# Interface changes in an antibody Fv against Dismasvirus dihydrofolate reductase

Target, Dismasvirus dihydrofolate reductase: MTTDAIAVWAEALEPGGTSSVMGADTPSGLPWPDQPKDMQHFRRLTAGRTLVMGRKTFDMLPMSMKTREHLRERPMIVLTRDTSRLHAVTAGLLIQGIGWVEDERTAGSLLRELAKPSTIWDHYAERPVAVIGGKGVIELFAPHLDRLEVTRVHGRYVGDVAAPSDSVFDCFTPAGSVQTDGLTFHTYHRRNRA

Starting Fv, numbered sequentially along each chain: VH: QVQLQQSGAELMKPGASVKISCKATGYNFLNYTIAWVKQRPGHGLEWIGEIHPDTGITNYNEKFKGKATFTADTSSNTAYMQLSSLTSEDSAVYYCARAFWRRRVFDYWGQGTTLTVSS VL: DIQMTQTTSSLSASLGDRVTISCRASQDISNKLNWYQQKPDGTVKLLIYYANKLQSGVPSRFSGSGSGTDYSLTISNLEQEDIATYFCQQDKGLPLTFGGGTKLEIK

All structures and binding effects were computed rather than measured, and may be mistaken.

## VH P53R + VL L94I

This mutant scored below the starting design. In CDR-H2, VH Pro53 had made a backbone hydrogen bond to target Gln179, whereas arginine found no stable partner. In CDR-L3, VL Ile94 kept leucine's contact with target Thr18 but lost Gly17. Either loss could have been responsible.

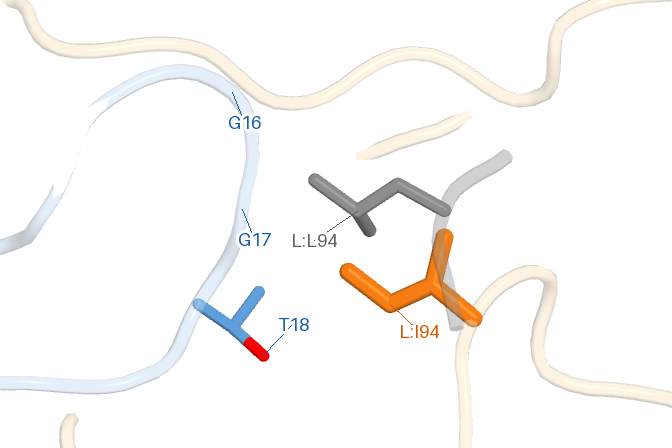
VL L94I near target Gly17 and Thr18, with the old side chain gray, the new one orange and target residues blue. These views use one predicted model apiece and draw its polar contacts as dashes; only those that persist from model to model count as bonds in the text.

## VH W101F + VL L94M

Predicted affinity was essentially unchanged, and neither change was kept. In CDR-H3, VH Phe101 still lay against target Arg152 but lost tryptophan's packing on Glu11 and hydrogen bond to Tyr188. VL Met94 preserved leucine's contacts. New packing by VH Asn31 and VH His52 may have offset the losses.

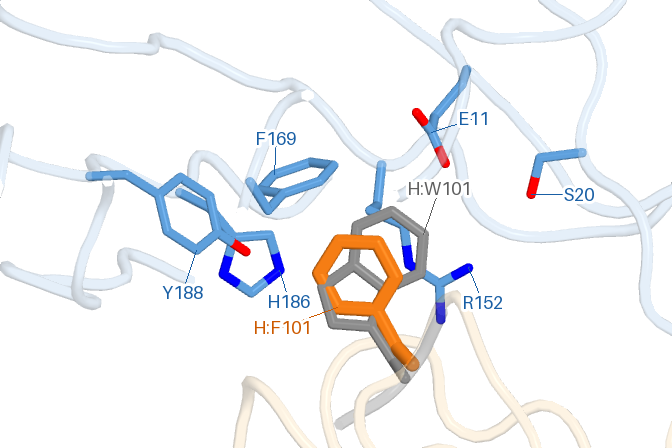
VH W101F near target Glu11, Arg152 and Tyr188.

## VH T58W

Predicted affinity rose, making this mutant the current lead. Both threonine and tryptophan bonded to target Arg156 through the CDR-H2 backbone. Elsewhere, VH Asn31 gained packing on target Tyr188, but the contacts offered no direct explanation for the improvement.

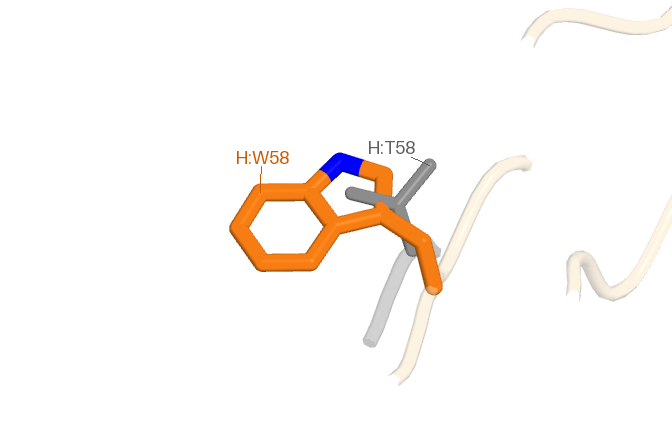
VH T58W, with no target residue close enough to draw.

## VH Y32R + D54G

The pair scored far below the current lead and yielded no reliable binding geometry. VH Tyr32, in CDR-H1, had only grazed target Pro174. VH Asp54, however, had formed a salt bridge with target Arg152 and hydrogen bonds to residues including Gln179, Thr184 and His186. Removing its carboxylate was the likelier cause, although the changes were not separated.

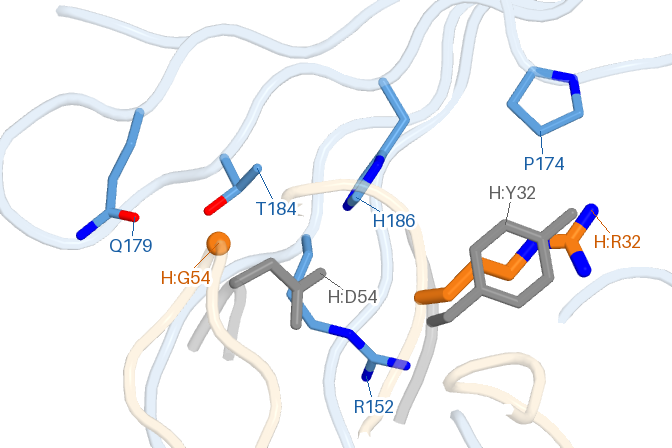
VH Y32R + D54G near target Arg152, Pro174, Gln179, Thr184 and His186.

## VH L30I + VL L94F

This was a much poorer predicted binder, and its placement on the target was uncertain. VH Leu30 had rested on the strand bearing target Ser177 and Gln179, and VL Leu94 on Thr18. Isoleucine's branching near the backbone or phenylalanine's bulk may have spoiled the fit.

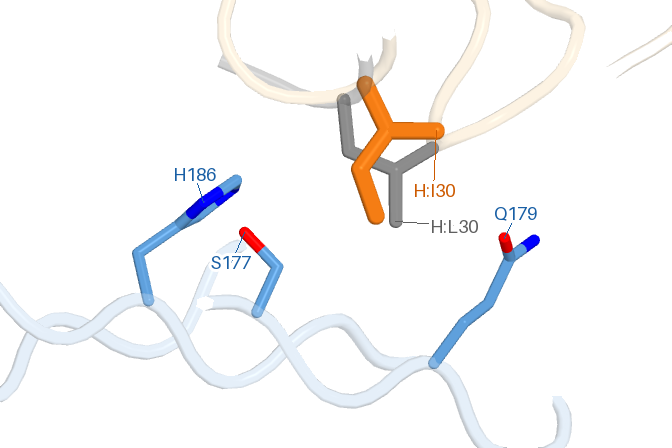
VH L30I near target Ser177, Gln179 and His186.

## VH N31D + F100Q

The mutant underperformed in silico. Asn31 of VH had hydrogen-bonded to target Ser177, His186 and Tyr188; aspartate retained Ser177 but traded the other partners for Gly176. VH Gln100 touched target Pro174 instead of packing on Phe169 and Tyr188 as phenylalanine had. Both changes thus gave up Tyr188, a plausible source of the decline.

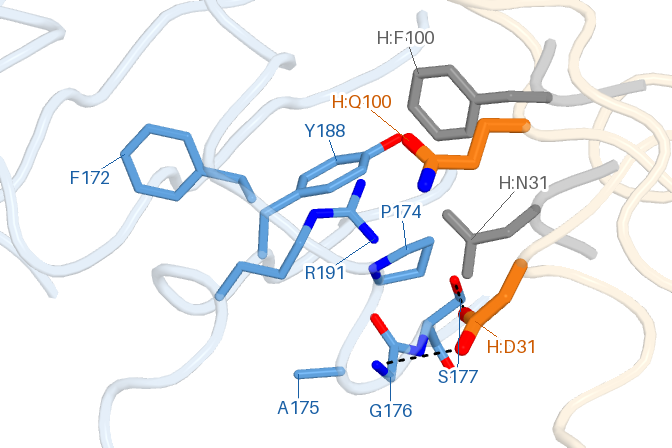
VH N31D + F100Q near target Pro174, Gly176, Ser177 and Tyr188.

## VH T55I

Isoleucine gave a better predicted binder, which became the current lead, carrying VH T58W with it. It kept threonine's packing on target Arg152 and His154 and also reached Leu13. Replacing a hydroxyl with a larger nonpolar group probably suited this hydrophobic neighbor. VH Ile57, VH Trp101 and VH Arg104 also gained contacts.

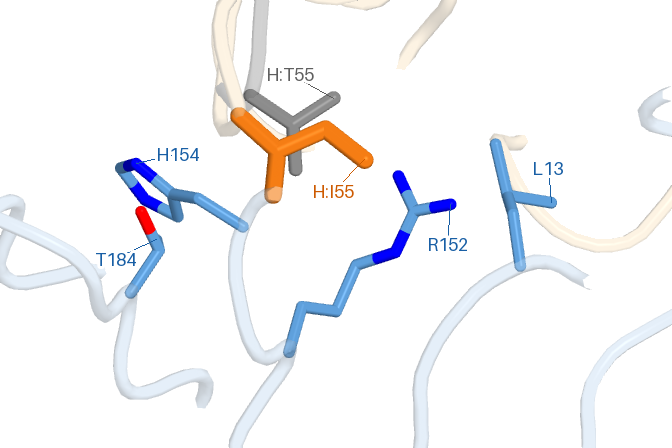
VH T55I near target Leu13, Arg152 and His154.

## VH W58T + VL G93S

This mutant outperformed the current lead in silico and replaced it, restoring the original VH Thr58. The backbone bond to target Arg156 persisted, and VL Ser93, like glycine, only brushed Thr18. Nearby, VH Arg104 gained packing on target Thr18, and VL Leu94 a backbone hydrogen bond to it. Serine may have steadied CDR-L3, but its effect was not isolated.

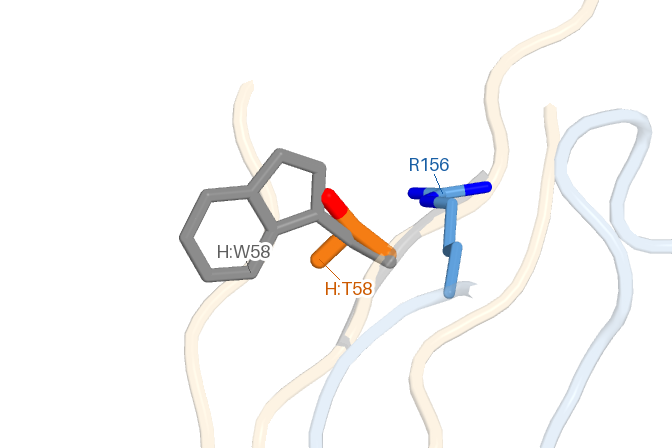
VH W58T near target Arg156.

## VH D54N + R102I

Predicted affinity fell sharply, and no dependable complex emerged. VH Asp54 had paired with target Arg152, while VH Arg102 had formed salt bridges with target Glu11 and Asp166. Neutralizing both probably removed much of the charge complementarity that positioned the Fv.

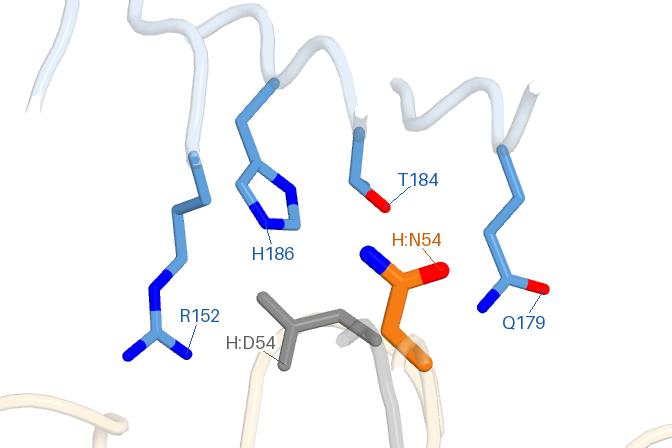
VH D54N, overlaid on the earlier design's pose, near target Arg152, Gln179, Thr184 and His186.

## VH R102F

Phenylalanine scored below the current lead. It packed on target Asp166, Phe169 and Tyr188, but could not reproduce arginine's salt bridges or its hydrogen bond to the Pro164 backbone. VH Phe100 also lost contact with target Phe169. Aromatic packing appeared to be an inadequate substitute for positive charge at this acidic site.

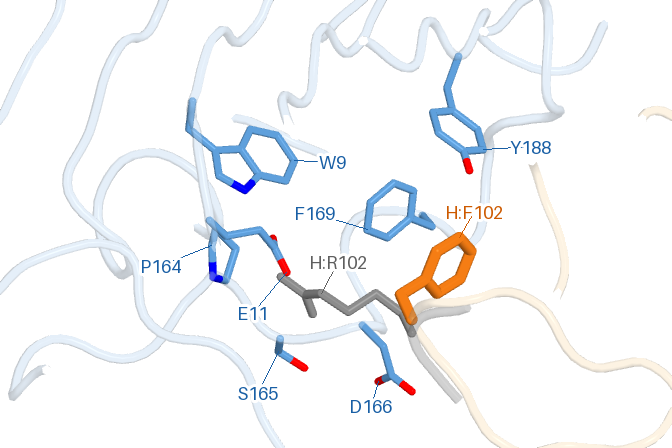
VH R102F near target Glu11, Pro164, Asp166, Phe169 and Tyr188.

## VH R104H

Predicted affinity fell. Histidine still packed on target Thr18 but lacked arginine's hydrogen bonds to the Gly17 and Thr18 backbone, probably because it was too short. VL Leu94 also lost its backbone bond to that target loop.

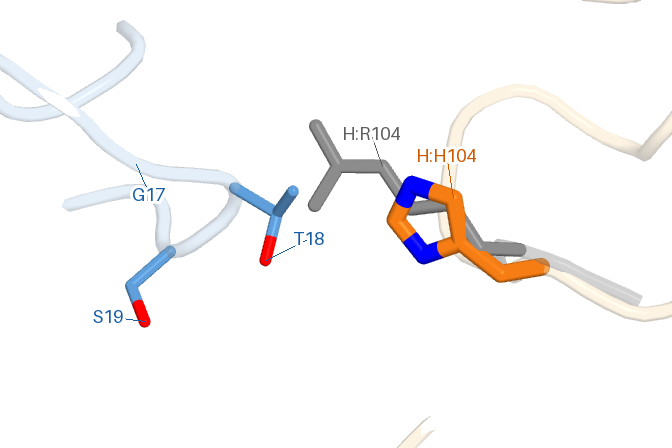
VH R104H near target Gly17, Thr18 and Ser19.

## VH D54N

On its own, this change produced a far poorer predicted binder. Asparagine kept hydrogen bonds to target Gln179, Thr184 and His186, but the salt bridge with Arg152 became an ordinary hydrogen bond. Because shape and most contacts were preserved, the result pointed to the importance of the negative charge.

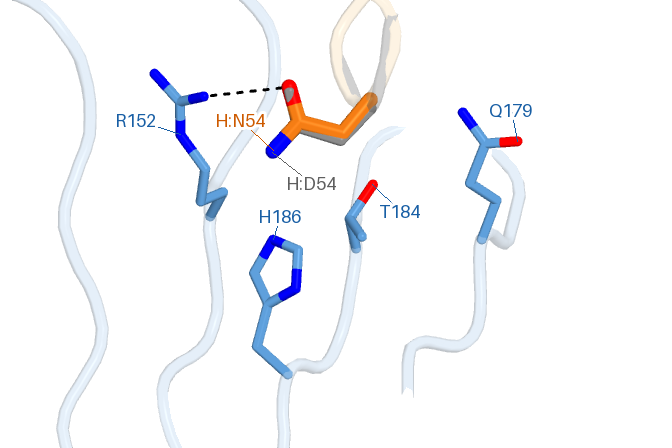
VH D54N near target Arg152, Gln179, Thr184 and His186.

## VH D54E

Glutamate scored far below the current lead, with no trustworthy docking arrangement. It retained the charge but added a methylene group, which probably put the carboxylate out of register with target Arg152 and His186. The site appeared to require aspartate's length as well as its charge.

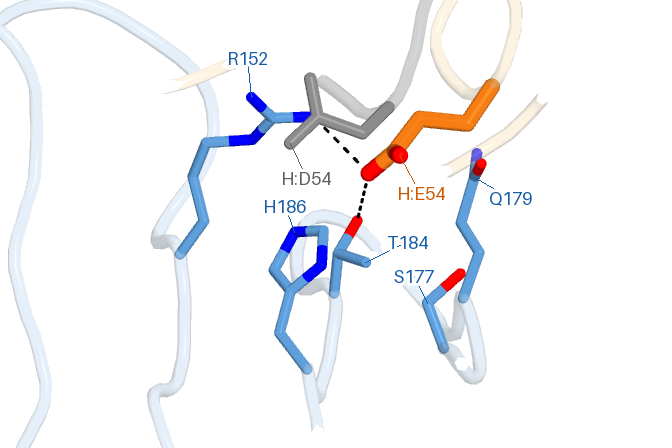
VH D54E near target Arg152, Gln179, Thr184 and His186.

## VL S93E + L94M

The pair underperformed in silico. VL Glu93 lost serine's marginal contact with target Thr18, and VL Met94 packed as leucine had but lacked the backbone bond to Thr18. VH Arg104 also lost its hydrogen bonds to this target loop. Methionine had been tolerated in an earlier pair, which cast suspicion on glutamate without establishing it as the cause.

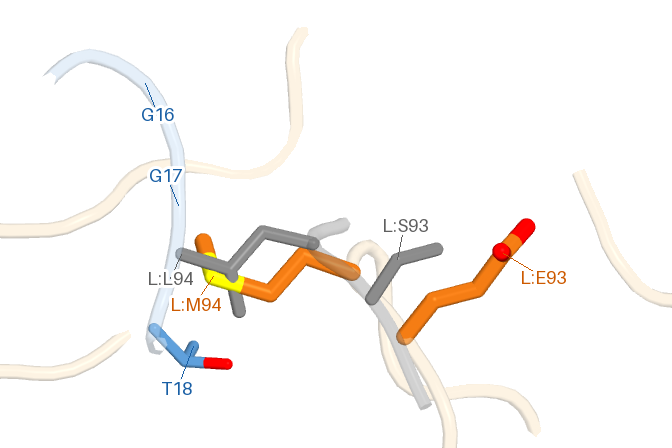
VL S93E + L94M near target Gly16, Gly17 and Thr18.

## VH I55L + F100W

This mutant was a poorer predicted binder. VH Leu55 contacted the same target residues as isoleucine. VH Trp100 kept Phe169 and added Asp166, but hydrogen-bonded to target Tyr188 instead of packing on it, while VH Asn31 lost its own bond to Tyr188. The larger ring may have disturbed this region, though leucine's contribution remained unresolved.

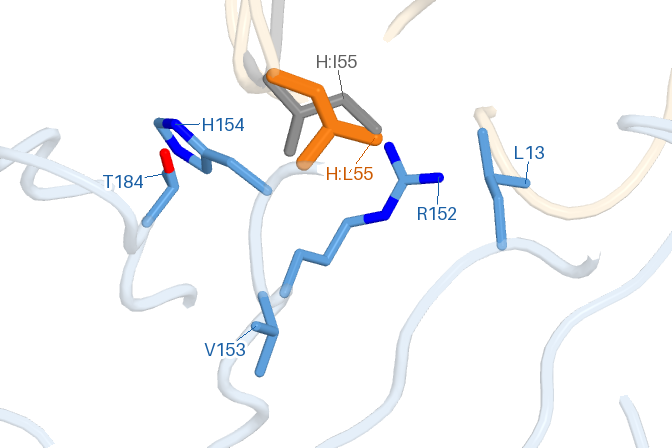
VH I55L near target Leu13, Arg152 and His154.

## VH N28L

The mutant scored about level with the current lead and was not retained. In CDR-H1, leucine exchanged asparagine's hydrogen bond to target Ser177 for packing on Pro174 and Ala175, apparently an even trade.

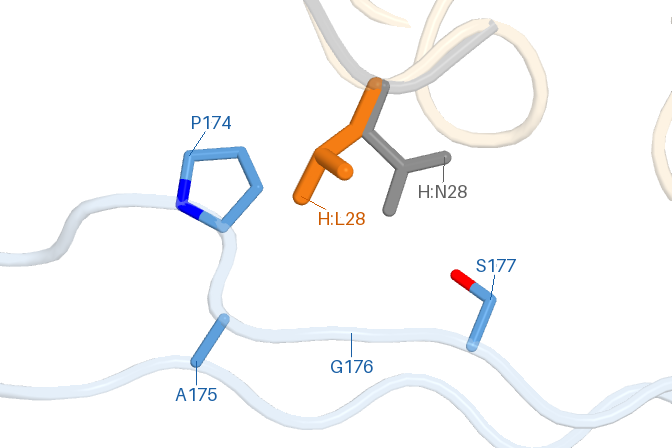
VH N28L near target Pro174, Ala175 and Ser177.

## Final design and target preferences

The best design carried VH T55I + VL G93S. It scored far above the starting Fv, and its interface was modelled with confidence.

Final Fv: VH: QVQLQQSGAELMKPGASVKISCKATGYNFLNYTIAWVKQRPGHGLEWIGEIHPDIGITNYNEKFKGKATFTADTSSNTAYMQLSSLTSEDSAVYYCARAFWRRRVFDYWGQGTTLTVSS VL: DIQMTQTTSSLSASLGDRVTISCRASQDISNKLNWYQQKPDGTVKLLIYYANKLQSGVPSRFSGSGSGTDYSLTISNLEQEDIATYFCQQDKSLPLTFGGGTKLEIK

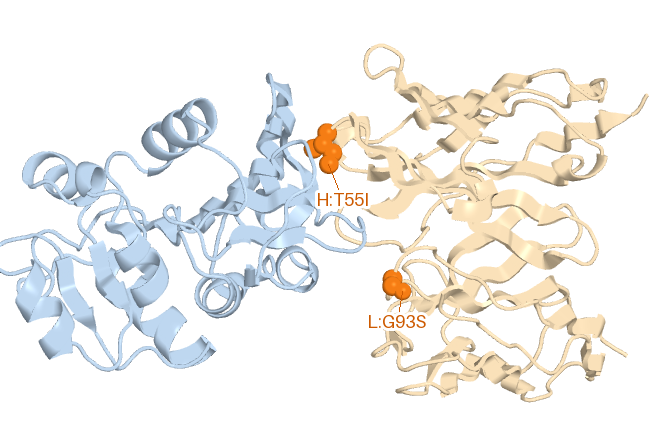
The final complex, with the target pale blue, the binder pale orange and side chains differing from the start as orange spheres.

The predictions favored an interface carried mainly by CDR-H2 and CDR-H3. The clearest requirement was aspartate at VH 54, facing target Arg152 and His186; both neutralizing and lengthening it were heavily penalized. Beside it, isoleucine at VH 55 supplied nonpolar packing on target Leu13. Arginine was preferred at VH 102, for target Glu11 and Asp166, and at VH 104, for the Gly17–Thr18 backbone. Shorter, uncharged rings served less well at both.

Evidence from paired changes, necessarily weaker, favored keeping VH Asn31 and VH Phe100 around target Tyr188, along with VH Leu30 and VH Pro53 at Gln179. It also supported a small, neutral serine at VL 93 and leucine at VL 94 beside target Thr18. VH 28 accepted polar or nonpolar contacts, and VH 101 tolerated a smaller aromatic in one pair. Overall, the predictions favored adding modest hydrophobic contact while avoiding changes that broke the salt bridges at VH 54 and VH 102 or the hydrogen bonds to the target's Gly17–Thr18 loop.